# Nanobody mutations at the surface of a CheY-like receiver domain

The binding site considered here mixes exposed nonpolar side chains with charged ones, so a binder has to cover hydrophobic surface without leaving charges buried and unpaired. The target is a Pseudomonadota response regulator with CheY-like receiver, AAA-type ATPase and DNA-binding domains, of which one domain is shown. The binder is a 123-residue nanobody. All structures and binding outcomes come from prediction, not measurement.

Target sequence: MINVLIVDDDELFRAMLEEMVRREGYQVRAVTNGNEALLAIARQPPDLIITDILMPEKDGIELIAELAQRDSRIPIIAVSGGRRAISLEFNLESAALMGVRATLPKPFTRDALRRAIAEALQ

Starting nanobody: QVQLVESGGGLVQAGGSLRLSCAASESISSLGAMGWFRQAPGPEREFVATINIADGIAYYRNSVKGRFTISRDNAKNTVYLQMNNMKPEDTAVYYCAAVRKIRDYYFRPPRYWGQGTQVTVSS

Each variant is built from and compared with the reference, the best design so far, which is initially the starting nanobody.

## 1. T50V/K101Q

In the computational screen, T50V/K101Q is predicted to weaken binding greatly and is dropped. In the reference, CDR2 Thr50 rests against target Leu97, while CDR3 Lys101 only grazes target Glu93. The mutations remove a hydroxyl and a positive charge, but the variant has no reliable bound structure, and neither can be singled out.

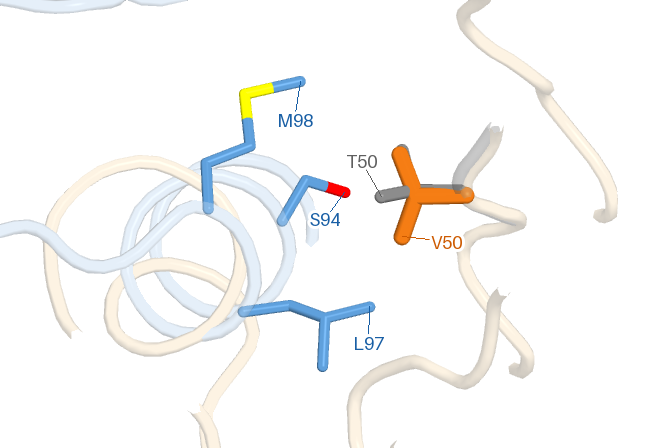
T50V overlaid on the reference pose, with the old side chain gray, the new one orange, and target Ser94, Leu97 and Met98 blue. The close-ups each come from a single predicted structure, whose polar contacts are dashed; only those that persist from model to model count as bonds in the text.

## 2. Y59N

For Y59N, the computed verdict is roughly neutral for binding, and the reference stays. CDR2 Tyr59 contacts target Ile61 and Ser94 and hydrogen-bonds to target Asn91. The smaller asparagine retains just the Ile61 contact, suggesting that the others contribute little in this background.

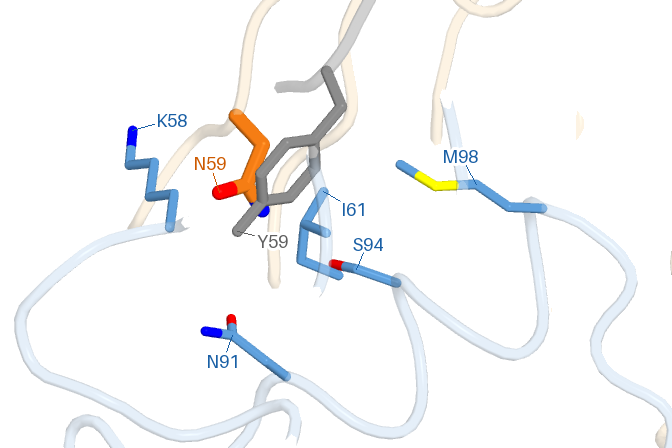
Y59N with target Lys58, Ile61, Asn91, Ser94 and Met98.

## 3. N52T/P109L

With N52T/P109L, predicted affinity stays near that of the reference, which is kept. CDR2 Asn52 lies against target Phe90 and hydrogen-bonds to its backbone, whereas threonine merely brushes target Asn91 and Ser94. In CDR3, leucine preserves the nonpolar contact of Pro109 with target Ala96. Both mutations appear tolerated, although opposing effects could cancel.

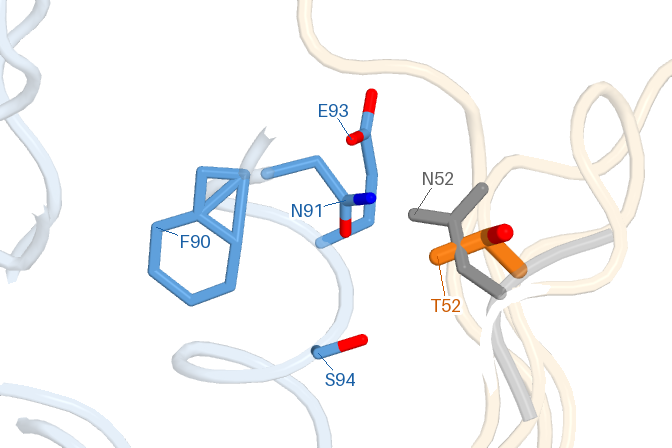
N52T with target Phe90, Asn91, Glu93 and Ser94.

## 4. I102L/Y106V

The I102L/Y106V substitutions enhance predicted affinity, and this variant becomes the reference. CDR3 Leu102 keeps isoleucine's contacts with target Leu92, Glu93 and Thr103, including a backbone hydrogen bond to Glu93. Binder Tyr106 hardly reaches the target, but Val106 forms a backbone-to-backbone hydrogen bond with target Thr103. Valine favors extended conformations, which may suit pairing with this strand, though its effect is not isolated.

Elsewhere, binder Asn62 gains a backbone hydrogen bond to target Gln69. Binder Tyr105 exchanges target Ala112 for Ala116 and hydrogen-bonds to Glu119.

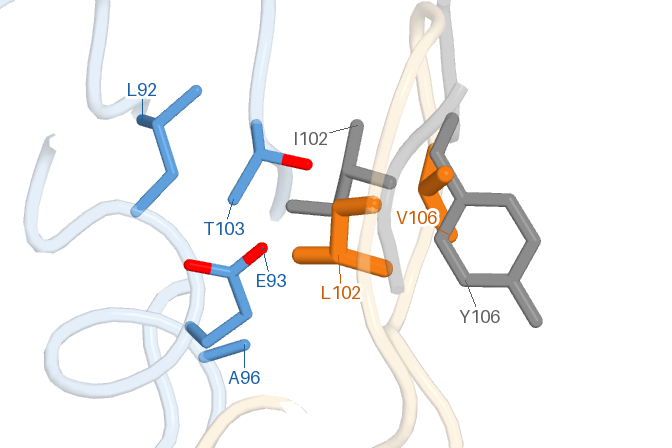
I102L/Y106V with target Leu92, Glu93, Ala96 and Thr103.

## 5. V99L

The modelled outcome of V99L is a less stable complex, so valine stays. Either CDR3 side chain meets target Glu93, Ala96 and Leu97, but CDR2 contacts shift. Binder Asn52 and Tyr59 lose their hydrogen bonds to target Asn91 and Asp59, respectively, while packing appears at target Phe90 and Ser94. The longer leucine may change how the nanobody sits on the helix.

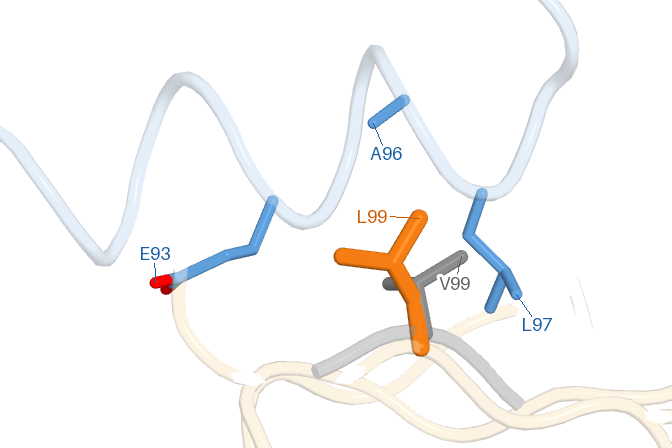
V99L with target Glu93, Ala96 and Leu97.

## 6. A33V/F107R

When A33V/F107R is introduced, predicted binding is severely weakened, and the pair is discarded. In the reference, CDR1 Ala33 touches target Glu93, and CDR3 Phe107 lies against target Arg101 and Glu119. No dependable pose emerges for the variant. Crowding by valine and repulsion between the new arginine and target Arg101 are both plausible.

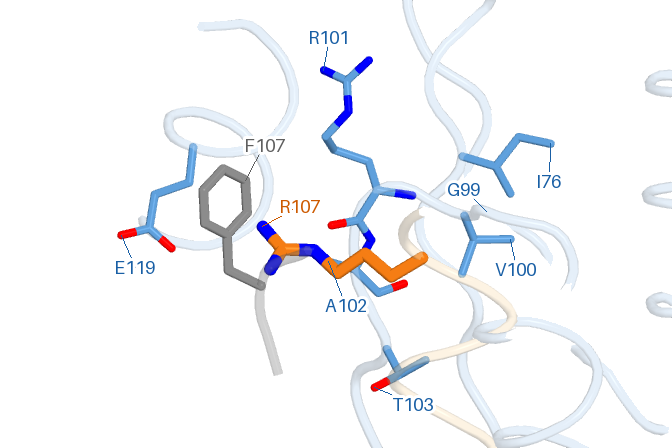
F107R overlaid on the reference pose, with target residues including Arg101, Ala102, Thr103 and Glu119.

## 7. N52H/A97Y

The screen predicts much weaker binding for N52H/A97Y, and the reference stands. Binder Asn52 hydrogen-bonds to target Asn91, and Ala97, at the base of CDR3, makes marginal contact with target Leu97. Both mutations introduce rings that may not fit, but the variant's placement is too uncertain to show this.

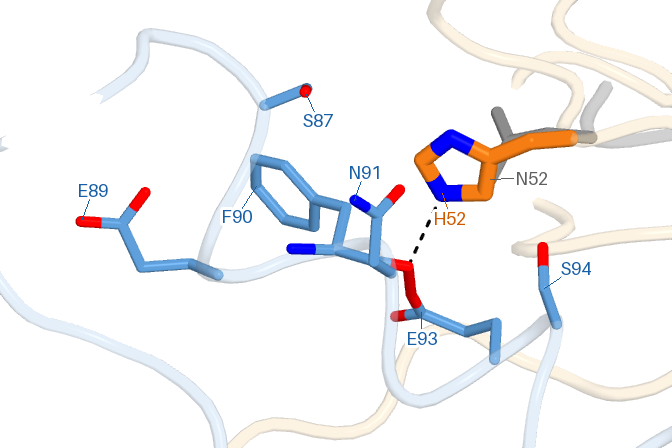
N52H with target Ser87, Glu89, Phe90, Asn91, Glu93 and Ser94.

## 8. P109W

The computed verdict on P109W is destabilizing for binding, and proline is kept. Tryptophan maintains this CDR3 position's contact with target Ala96, yet CDR2 loses its hydrogen bonds to target Asn91 and Asp59 and its packing against Glu62. Since leucine appears tolerated here in variant 3, the bulk of the indole is a likelier cause than the loss of proline.

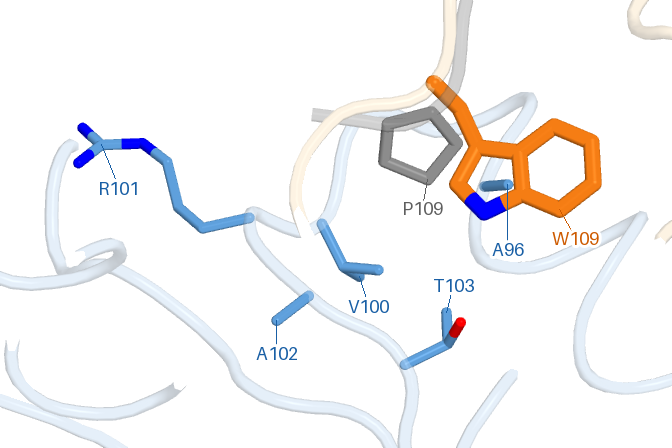
P109W with target Ala96, Val100, Arg101, Ala102 and Thr103.

## 9. Y105L

With Y105L, predicted affinity falls far below that of the reference, which is retained. CDR3 Tyr105 contacts target Leu104 and Ala116 and hydrogen-bonds to target Glu119. Leucine is nonpolar but lacks both ring and hydroxyl. Without a credible model of the complex, the cause remains unclear.

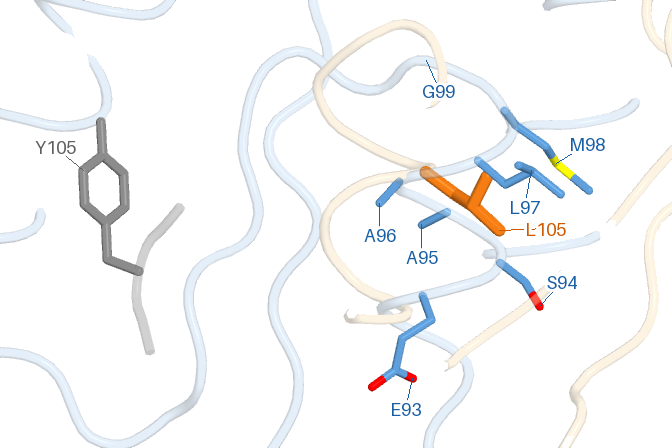
Y105L overlaid on the reference pose, with target Glu93 through Gly99.

## 10. R100N/Y105F

The R100N/Y105F substitutions sharply reduce predicted affinity and are not adopted. CDR3 Arg100 only skims target Glu93, although its charge may complement that acid. Phenylalanine keeps the ring of binder Tyr105 but has no hydroxyl to offer target Glu119. The variant cannot be placed reliably, and either mutation could be responsible.

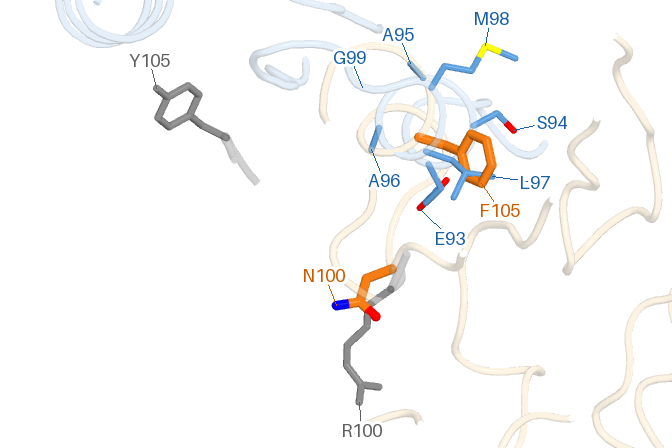
R100N/Y105F overlaid on the reference pose, with target Glu93 through Gly99.

## 11. Y105V/F107L

The modelled outcome of Y105V/F107L is a more stable complex, which becomes the reference. CDR3 Val105 still contacts target Leu104 but gives up Ala116 and the Glu119 hydrogen bond. Where binder Phe107 meets target Arg101 and Glu119, Leu107 lies along the target helix at Arg115, Ala116 and Glu119. Binder Arg108 also regains the salt bridge to target Glu119 and the hydrogen bond to its backbone seen in the starting design.

Tyrosine is thus dispensable in this combination. The smaller aliphatic side chains may fit well together, but neither is tested alone.

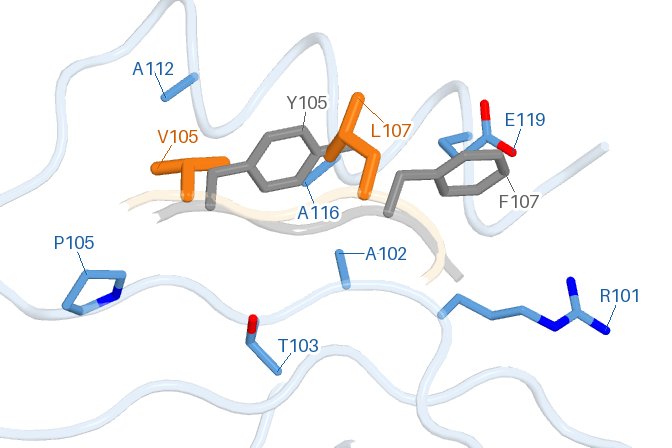
Y105V/F107L with target residues including Arg101, Pro105, Ala112, Ala116 and Glu119.

## 12. V99I

When V99I is introduced, binding is predicted to weaken, and the reference is unchanged. Isoleucine touches target Glu93, Ala96 and Leu97 just as CDR3 Val99 does, so the contacts do not explain the loss. Together with V99L, the result suggests little room for an extra carbon against this helix.

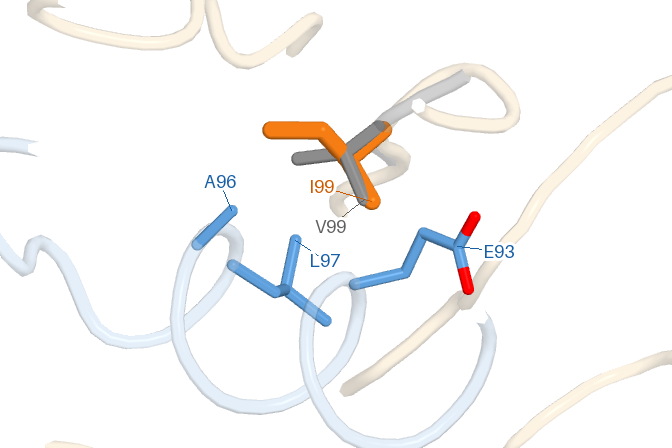
V99I with target Glu93, Ala96 and Leu97.

## 13. N52V/D55S

In the screen, N52V/D55S is predicted to weaken binding greatly and is set aside. In the current reference, CDR2 Asn52 lightly touches target Asn91, Glu93 and Ser94, and binder Asp55 scarcely reaches target Phe90. The variant loses an amide and a negative charge and has no trustworthy pose. Such faint contacts do not account for so large an effect.

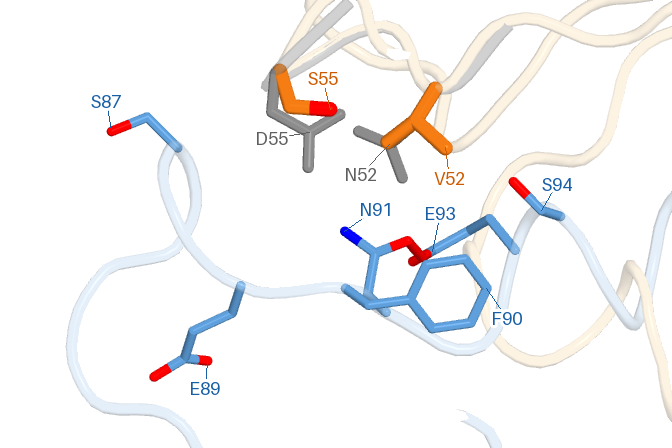
N52V/D55S overlaid on the reference pose, with target residues including Phe90, Asn91, Glu93 and Ser94.

## 14. A98Y/K101Y

For A98Y/K101Y, the computed verdict is strongly destabilizing, and neither mutation is carried forward. CDR3 Ala98 and Lys101 make glancing contact with target Leu97 and Glu93, respectively, and the variant yields no convincing complex. Tyrosine may crowd the loop base, or the lysine's charge may matter, as variant 1 also allows.

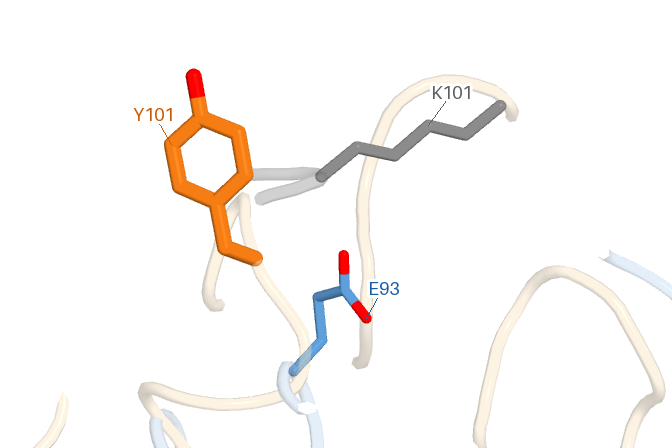
K101Y overlaid on the reference pose, with target Glu93.

## 15. D104G

With D104G, predicted affinity improves over the reference, and the mutation is kept. This CDR3 position sits at the fringe of target Thr103 and Pro105 both before and after, so direct contacts do not explain the gain. Glycine may ease a turn in the loop or remove an unhelpful charge.

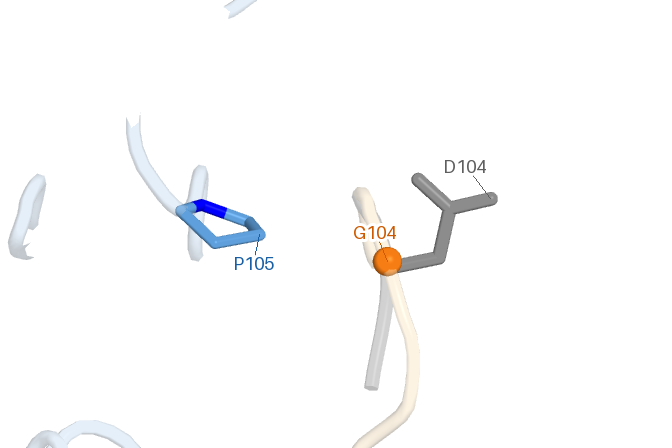
D104G with target Pro105.

## Final design and what the predictions favor

The best design carries I102L/D104G/Y105V/Y106V/F107L. It is predicted to bind far better than the starting nanobody, and its interface is modelled with confidence.

Final nanobody: QVQLVESGGGLVQAGGSLRLSCAASESISSLGAMGWFRQAPGPEREFVATINIADGIAYYRNSVKGRFTISRDNAKNTVYLQMNNMKPEDTAVYYCAAVRKLRGVVLRPPRYWGQGTQVTVSS

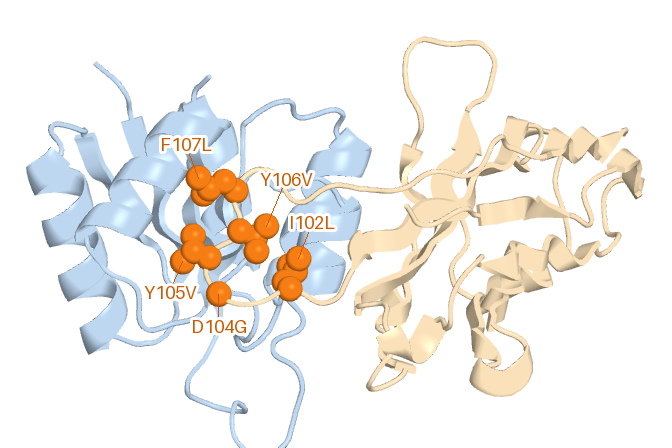
The final complex, with the target pale blue, the binder pale orange, and side chains that differ from the start as orange spheres.

The predictions favor nonpolar cover for the target helix bearing Ala96, Leu97 and Met98, supplied by binder Ala33, Phe37, Phe47, Val99 and Pro109. Around it, binder Glu44 and Arg108 form salt bridges with target Arg73 and Glu119, although no variant tests those binder positions.

In CDR3, the favored combination is glycine at 104 and moderately sized aliphatic side chains nearby. Leu102 meets target Leu92, Val105 meets target Leu104, Val106 pairs with the backbone of target Thr103, and Leu107 covers target Ala116.

The predictions disfavor enlarging binder Val99, placing tryptophan at 109, or introducing Y105L beside Phe107. Added bulk at binder positions 33, 97 and 98, arginine at 107, histidine or valine at 52, and loss of charge at 55, 100 or 101 also warrant caution, though each is seen only within a paired mutation.